Q: The target is a Polymerase/histidinol phosphatase N-terminal domain-containing protein from Bacillota: MTGFADLHIHSTASDGKLAPGQVVALGKEMGFRCLALADHDSVGGLEEALAAGNEQGVEVLPCVELSTLYNGGEVHILGYFIDWRSAKLLNKLKQIMDCRIERARQMVDKLGKLGLDVTWEEVISRAGSSFVGRLHIAQVLMGKKYISEIKEAFTEAFIGKNGRAYVERYEISPDEAIEVIRNAGGVAVLAHPGFFKKNAKMEDSDIRYLAGKGLQGVEVWHTKHTEEDVQRYKAIAESLNLVITGGSDCHGGNTGEILMGKIKLPYAYVEKLKELRF

The starting minibinder has 91 residues: MSSLGKSFHDFFSPESFRLYLKLFIDFYEKEYGGRARRDLRLLRRFLRIWEAQIDDPDLTAESVYERFPPSERKELDELMDDLRDFIRRIQ

This is the structural model for those sequences.
Amino acid sequence: MTGFADLHIHSTASDGKLAPGQVVALGKEMGFRCLALADHDSVGGLEEALAAGNEQGVEVLPCVELSTLYNGGEVHILGYFIDWRSAKLLNKLKQIMDCRIERARQMVDKLGKLGLDVTWEEVISRAGSSFVGRLHIAQVLMGKKYISEIKEAFTEAFIGKNGRAYVERYEISPDEAIEVIRNAGGVAVLAHPGFFKKNAKMEDSDIRYLAGKGLQGVEVWHTKHTEEDVQRYKAIAESLNLVITGGSDCHGGNTGEILMGKIKLPYAYVEKLKELRF
Amino acid sequence: MSSLGKSFHDFFSPESFRLYLKLFIDFYEKEYGGRARRDLRLLRRFLRIWEAQIDDPDLTAESVYERFPPSERKELDELMDDLRDFIRRIQ
Repeated sequence: MTGFADLHIHSTASDGKLAPGQVVALGKEMGFRCLALADHDSVGGLEEALAAGNEQGVEVLPCVELSTLYNGGEVHILGYFIDWRSAKLLNKLKQIMDCRIERARQMVDKLGKLGLDVTWEEVISRAGSSFVGRLHIAQVLMGKKYISEIKEAFTEAFIGKNGRAYVERYEISPDEAIEVIRNAGGVAVLAHPGFFKKNAKMEDSDIRYLAGKGLQGVEVWHTKHTEEDVQRYKAIAESLNLVITGGSDCHGGNTGEILMGKIKLPYAYVEKLKELRF
Repeated sequence: MSSLGKSFHDFFSPESFRLYLKLFIDFYEKEYGGRARRDLRLLRRFLRIWEAQIDDPDLTAESVYERFPPSERKELDELMDDLRDFIRRIQ
């Protein structure tokens, strides 16, 4: 009955510092009853985290955090209790990653058509890993003295937004993310609607729109939410009969502070979330 | 998944991280200008320390962070979170 949860944690399966099992061990040490591993566009950490949870007596919820684009801004949709072994889900996640790599390749092709001597092999060599992005293209441009400063690559002359060699970033819509999650048997929850206050934040009408598209919950408690944000999003979620979640968005610490422990979601909210499993 | 087994810092060489930080500083200054003077001071100091030690095989974000007074570390952590988000968005 009692206890606390953290339903939003990242691991090395995406951009977190701790291995999935280490996330579970840390949560156990901090006294959490329940954790959710919610890596970006990946379920690769779930087998390890679930096994660690079973071994250590911590309830671990399978989860994913899908990146989407909505009205020009990035919006994240959490999926709880997904069938993470589903071939359909796994194929969709692979498709998302493949599209991002293909986008980078297309920008290199456009640069070539503009007469700039940039090859895919050179970009891959700079990347060195599976991440290939605009920075690596920019490094090749700079190394070949087409630009003298890295920021010049991010202009209309090259690969900046609306640039001559720019290719639009591939992201699914939040509508599609909700559908993907629900088709995987999961519960679709809007992540940290107040997180991007410096850029833009979601309006009440946006949350209402997503509820009409099958969104089932809202992350009300988050490390980046103010008390005003909490009251606002709680009221909206209640008015729309959406479940309420909370999580730290912990990545295992940046330069000294661990965010796990900052948000302690009462377990009763996990029970309400479980009622939507089907 | 191609990102499996890598932490945030392990994805980037010291040179790549330096360039991302330079890009972020330029973006931050353009977006917020004079409203962000203290933030820019912290970021520029981090960059200077990073650049001064870029050939040191023991260079880590923690080693640079420890050169900041405790009173500034919370603000720096918030800026490093913003940097992580920035890096994700400009991929």

Where do they meet?

A: The binder's first helix rests against target L135, Q139, M142, I150, K151 and F154. Its fourth helix and tail reach target H40, E74, R103, R134, R169 and H251, while binder Y65 and D77 meet the target loop around T255. All structures and outcomes here are computed, and none has been confirmed by experiment.

Q: The first round pairs S3->F, at a binder loop position with no stable contact, and Y32->T, in helix 1, where tyrosine grazes target K198. What is the impact on binding strength?

A: Predicted strength is about the same, so the start remains the working design. The binder shifts, but neither new residue settles against the target.

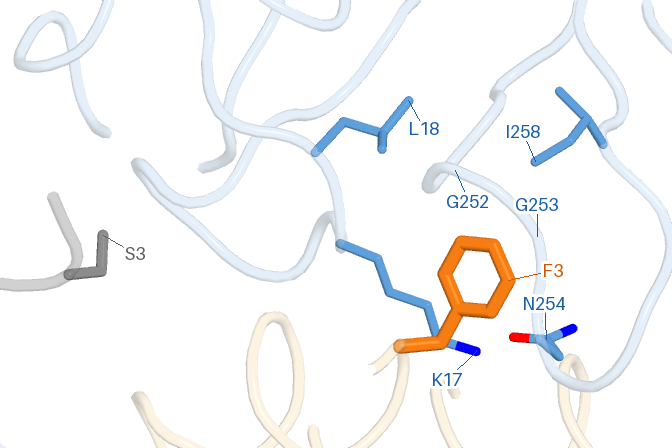
S3->F near target K17, L18 and N254, with the old binder overlaid on the new pose, the old side chain gray, the new one orange and target residues blue. Each close-up shows one of several predicted models, with close polar atoms joined by dashes; only those that persist from model to model count as bonds in the text.

Q: Binder A61, in helix 3, has no lasting contact. Would A61->N hurt the grip on the target?

A: No, predicted binding holds steady, and the mutation is set aside. The asparagine only brushes target N254, probably too lightly to matter.

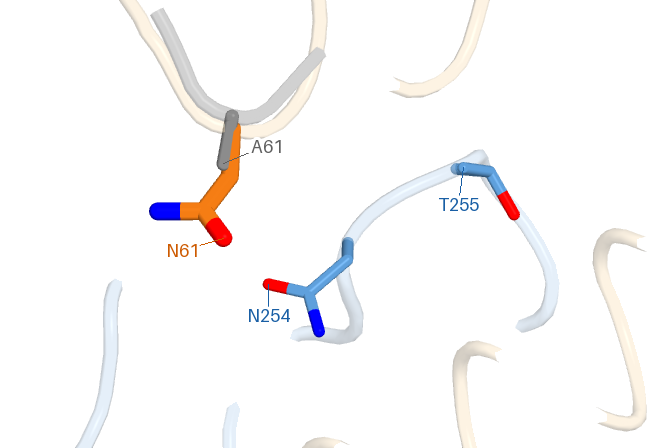
A61->N with target N254 and T255.

Q: Binder M80, in helix 4, skims target N254 and T255. In what direction, if any, would M80->L move binding?

A: It stays put in the prediction, so M80 remains. Leucine sits more snugly against target T255, but binder D77 loses its hydrogen bond to that residue, and the effects may cancel.

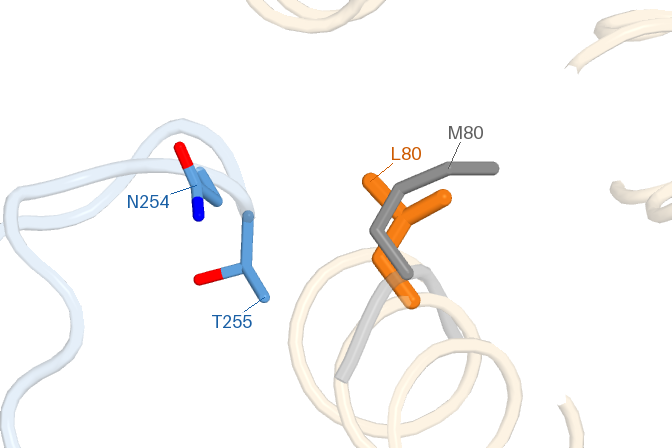
M80->L with target N254 and T255.

Q: Binder loop residue H9 has no regular partner, and Y32 grazes target K198. How do H9->L and Y32->Q together affect binding?

A: Computed binding is essentially unaffected, and neither is kept. Leucine makes faint contact with target N254, while glutamine gives up K198. Binder K74 also comes near target K262, a like charge, with no evident net cost.

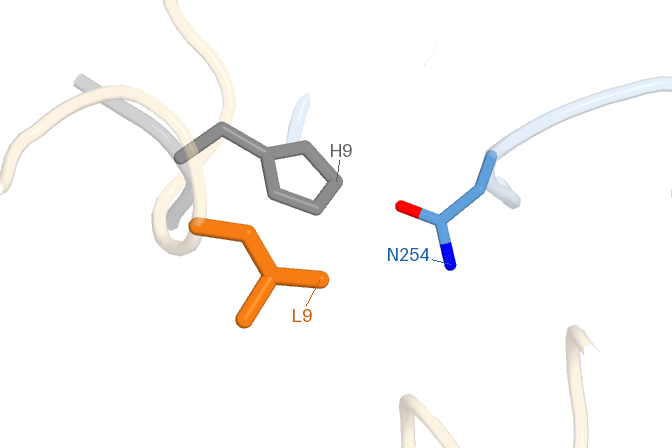
H9->L with target N254.

Q: Would S3->T, back at that unengaged loop serine, loosen the binder's hold?

A: No, the hold is expected to stay level, and S3 remains. Threonine finds no stable partner either, which likely explains the indifference.

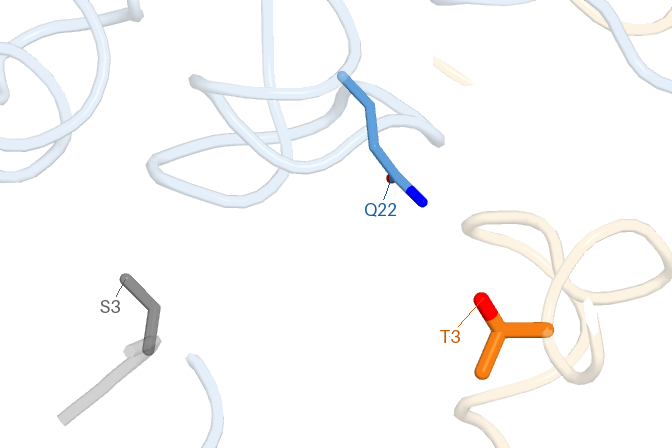
S3->T with target Q22, the old binder overlaid on the new pose.

Q: Binder E62, in helix 3, makes no consistent contact. Which way, if any, would E62->D move binding?

A: Neither way, by the prediction, so E62 stays. The shorter acid forms a salt bridge with target K17, but exposed charge pairs often gain little over their interactions with water, which may be the case here.

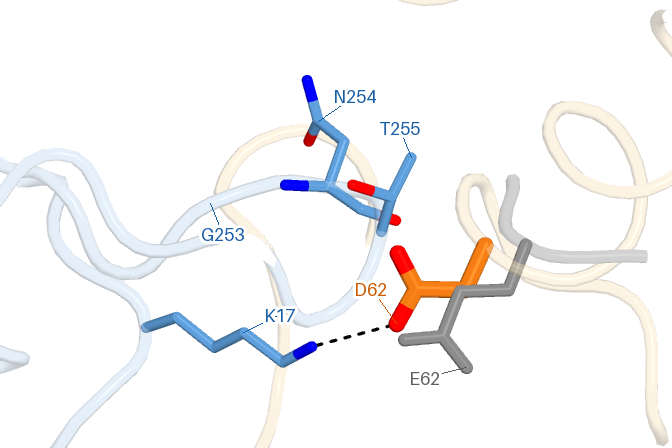
E62->D with target K17, G253, N254 and T255.

Q: Binder loop residue S7 lightly touches target K17. What does S7->Q do to binding strength?

A: Modelled strength hardly changes, and serine is retained. The pose moves and glutamine grazes target D15, apparently trading one marginal contact for another.

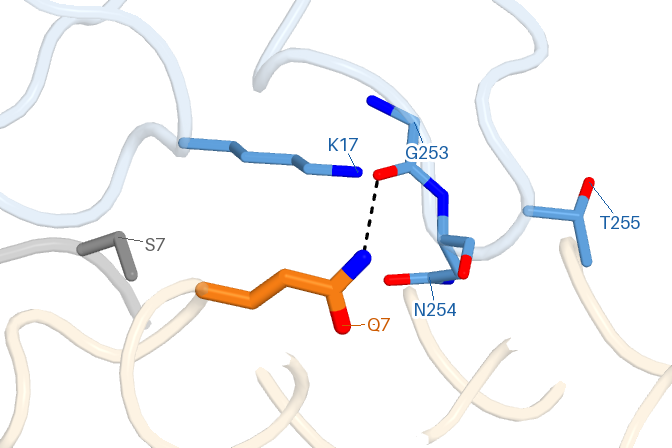
S7->Q with target K17, N254 and T255, the old binder overlaid on the new pose.

Q: Binder S16, in helix 1, brushes target L135 and Q139. Would S16->Y hurt the grip?

A: No, predicted binding holds, and the working design is unchanged. Tyrosine lies against target Q139, which gains a hydrogen bond from binder Y20 but loses its packing with binder L19. Binder I87 also meets target L135, and Q91 adds a hydrogen bond to the backbone of target R134. The rearrangement seems to bring no net benefit.

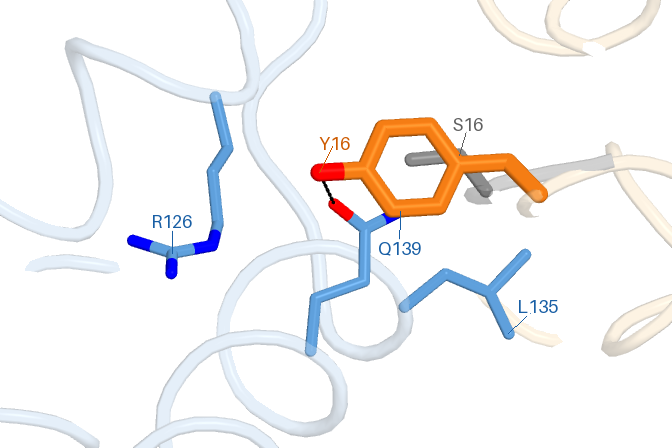
S16->Y with target R126, L135 and Q139.

Q: Binder loop residue F11 only just reaches target S14 and D15. In what direction, if any, would F11->R move binding?

A: Upward, in the prediction, and R11 joins the working design. Arginine hydrogen bonds to the backbone of target S14 and G16, and binder D77 gains a bond to the backbone of target T255. Arginine can donate hydrogen bonds to backbone carbonyls, as phenylalanine's ring cannot, so it probably ties the two loops together.

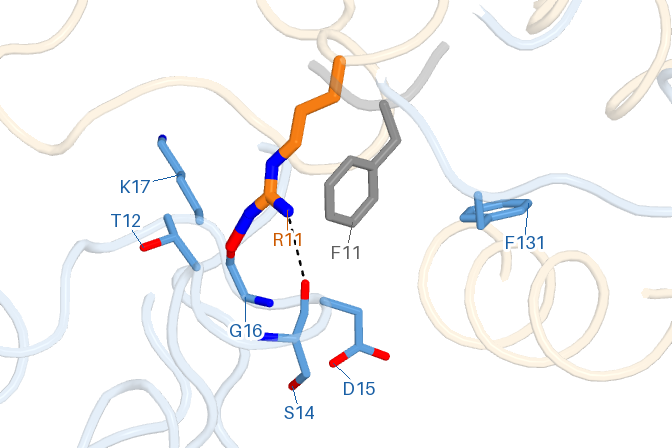
F11->R with target S14, D15, G16 and K17.

Q: Binder R88, in helix 4, leans on target H40 and forms a salt bridge with E74. What is the impact of R88->A?

A: Predicted binding strength decreases, so R88 stays. Alanine loses those interactions and merely grazes target R169. Binder D77 and M80 also lose contacts with target T255 and N254. New contacts from binder S7 and E62 to target K17 apparently cannot make up for removing a long, positive side chain.

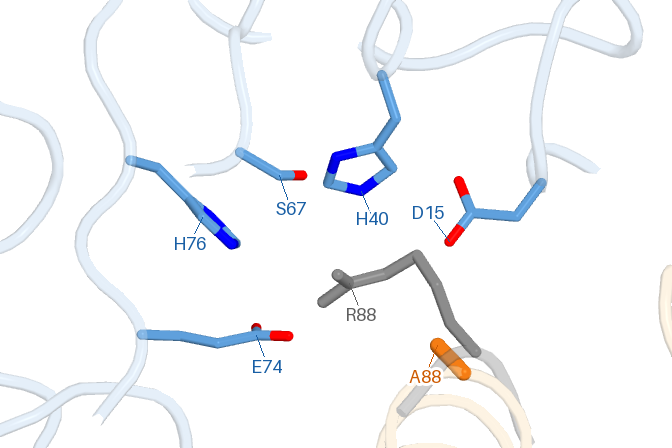
R88->A with target D15, H40, S67, E74 and H76.

Q: Binder loop residue F12 has no firm contact with the target. Would F12->Q weaken the grip?

A: No, it is predicted to improve it, and Q12 is carried forward. Glutamine has no firm contact either, so direct interactions do not explain the gain. Elsewhere, binder S7 and E62 engage target K17, a backbone hydrogen bond to target R169 passes from binder R89 to R88, and D77 loses its bond to the backbone of target T255. The effect may be indirect, through the loop's shape.

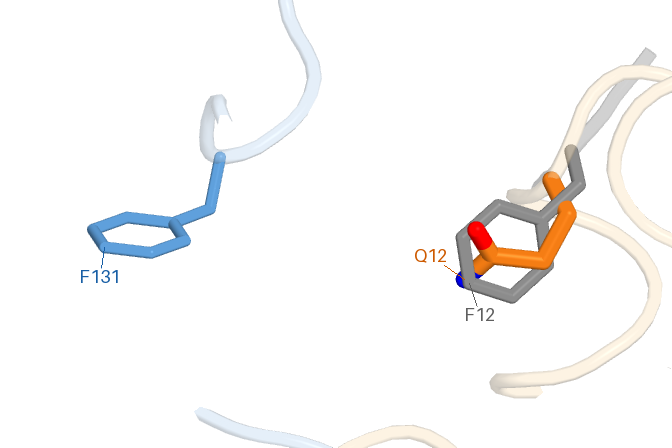
F12->Q with target F131.

Q: Binder R11 hydrogen bonds to the backbone of target S14 and G16. Which way, if any, does R11->T take binding?

A: Downward, as modelled, so arginine remains. Threonine loses those bonds and only skims target S130, though binder R84 and R89 gain hydrogen bonds to target N254 and R169. Polarity alone seems insufficient here, and arginine's reach probably matters too.

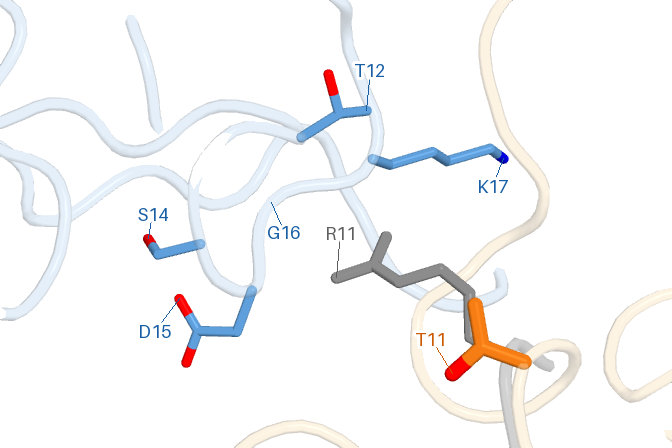
R11->T with target S14, D15, G16 and K17.

Q: Binder R88 now forms a salt bridge with target D15, rests against and hydrogen bonds to H40, and bonds through its backbone to R169. How does R88->K affect binding strength?

A: Computed strength is about the same, and the working design keeps arginine. Lysine preserves the salt bridge and those hydrogen bonds, while binder D77 picks up contacts with target G256 and E257. Set beside the alanine result, this suggests that a long, positive side chain is what counts.

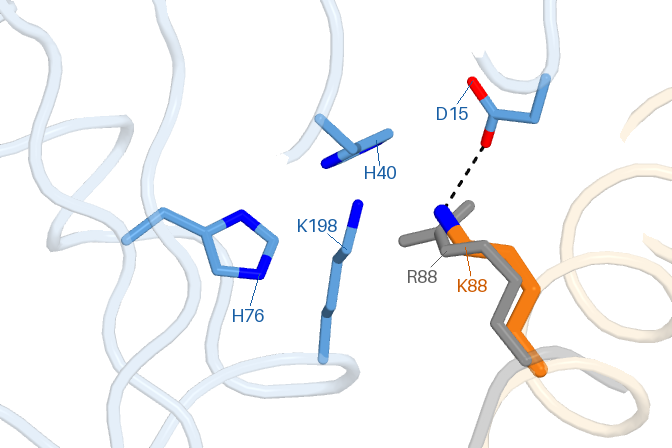
R88->K with target D15, H40, H76 and K198.

Q: In binder helix 1, L19 nestles against target Q139, M142 and I150, and D26 brushes K151. Would L19->D with D26->Y hurt the grip?

A: No, predicted binding improves, and both enter the working design. D19 hydrogen bonds to target Q139 and lies against L135 and I150, while Y26 rests on target K151. Binder F27 also meets target F154, and R89 regains its backbone bond to target R169. Aspartate can accept a hydrogen bond from glutamine's amide, and an aromatic ring can cover lysine's long carbon chain. Either could help, and this round cannot separate them.

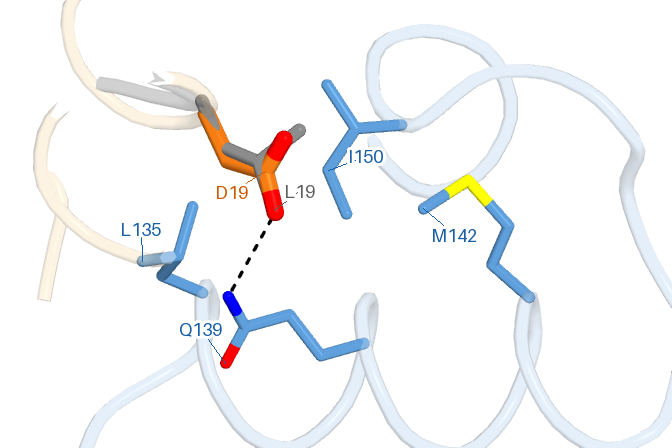
L19->D with target L135, Q139, M142 and I150.

Q: Binder S16 now hydrogen bonds to target Q139. In what direction, if any, would S16->M move binding?

A: Downward, by the prediction, so serine stays. Methionine spreads over target L135, H136 and Q139 but loses the hydrogen bond, and binder D77 loses its bond to target T255. Tyrosine is tolerated in the earlier setting, where serine has no such bond to give up, so lost hydrogen bonding is a likelier cause than bulk alone.

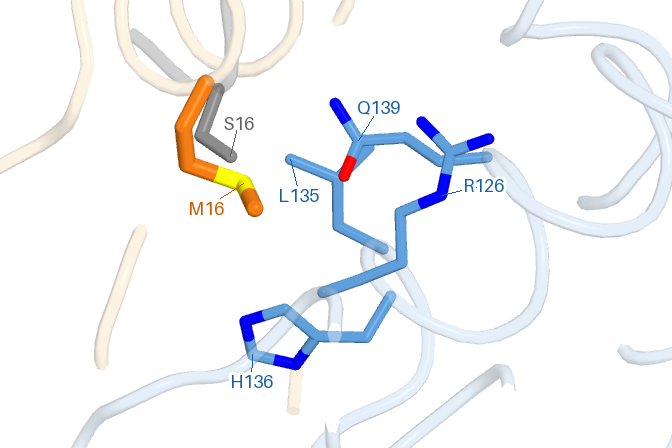
S16->M with target R126, L135, H136 and Q139.

Q: Binder Q12 now grazes target S130. The terminal Q91 lies against target F131 and makes backbone hydrogen bonds to R103 and R134. What is the impact of Q12->L with Q91->R?

A: Predicted strength is largely unaffected, and neither is adopted. L12 still grazes target S130. R91 keeps backbone bonds to the same partners and swaps target F131 for R100, where like charges may offset the packing. Leucine's apparent acceptance also cautions against assuming that position 12 must be polar.

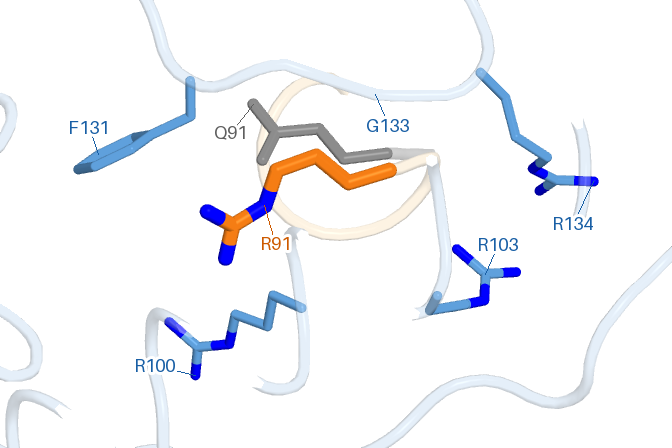
Q91->R with target R100, R103, F131 and R134.

Q: Binder D19 hydrogen bonds to target Q139 and touches L135 and I150, while Q91 has its backbone bonds and its contact with target F131. Would D19->L with Q91->L hurt the grip?

A: Yes, binding is expected to weaken, so both are dropped. L19 returns to target Q139, M142 and I150 without the hydrogen bond. L91 keeps the backbone bonds but leaves target F131, and binder Y65 gains contact with target G256. The result fits a useful role for D19, though the mutation at 91 could also be responsible.

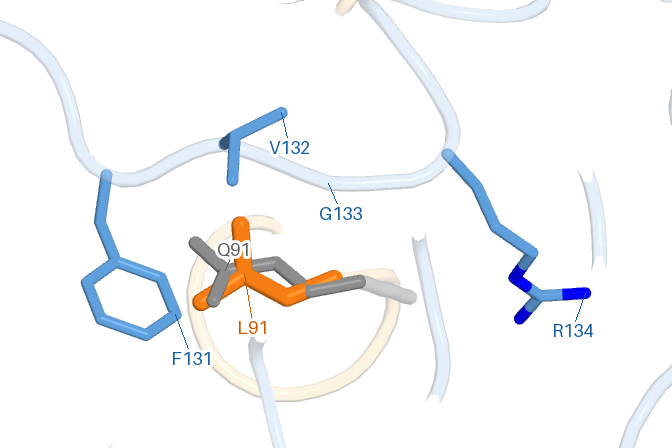
Q91->L with target F131, V132, G133 and R134.

Q: Which design comes out best overall?

A: The one carrying F11->R, F12->Q, L19->D and D26->Y. Its modelled interface is confident, and its predicted binding is far better than the start's.

Its sequence is: MSSLGKSFHDRQSPESFRDYLKLFIYFYEKEYGGRARRDLRLLRRFLRIWEAQIDDPDLTAESVYERFPPSERKELDELMDDLRDFIRRIQ

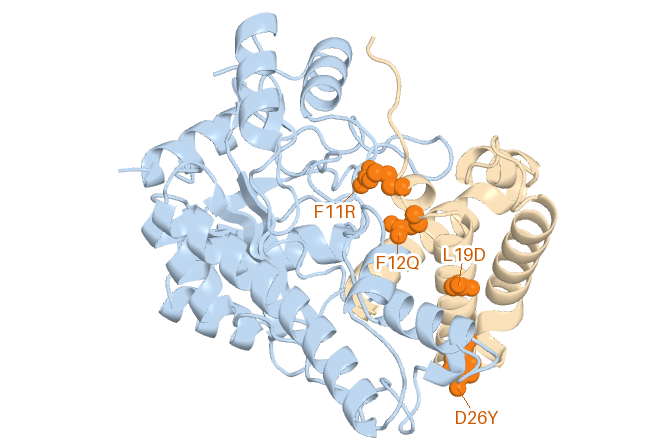
The whole final complex, with the target pale blue, the binder pale orange and side chains that differ from the start as orange spheres.

Q: What does this target want from a binder?

A: The predictions favor long, positive side chains around target D15. Binder R11 reaches the backbone of target S14 and G16, and R88 engages target D15, H40 and E74, with lysine a workable substitute at 88. Binder R84 also pairs with target D15, though no round tests it.

Along helix 1, they favor small hydrogen-bonding residues, S16 and D19, facing target Q139. Beside them, binder Y20, L23, Y26 and F27 supply aromatic or hydrophobic surface against target L135, I150, K151 and F154. The support for D19 and Y26 comes only from paired mutations. The binder's tail holds target R103, R134 and R169 through its backbone, and glutamine is preferred to phenylalanine at binder position 12 for unclear reasons.

The predictions argue against alanine at 88, threonine or phenylalanine at 11, methionine in place of a hydrogen-bonded S16, and leucines at 19 and 91 together. They show little to gain from the substitutions tried at fringe positions such as 3, 9, 32 and 61.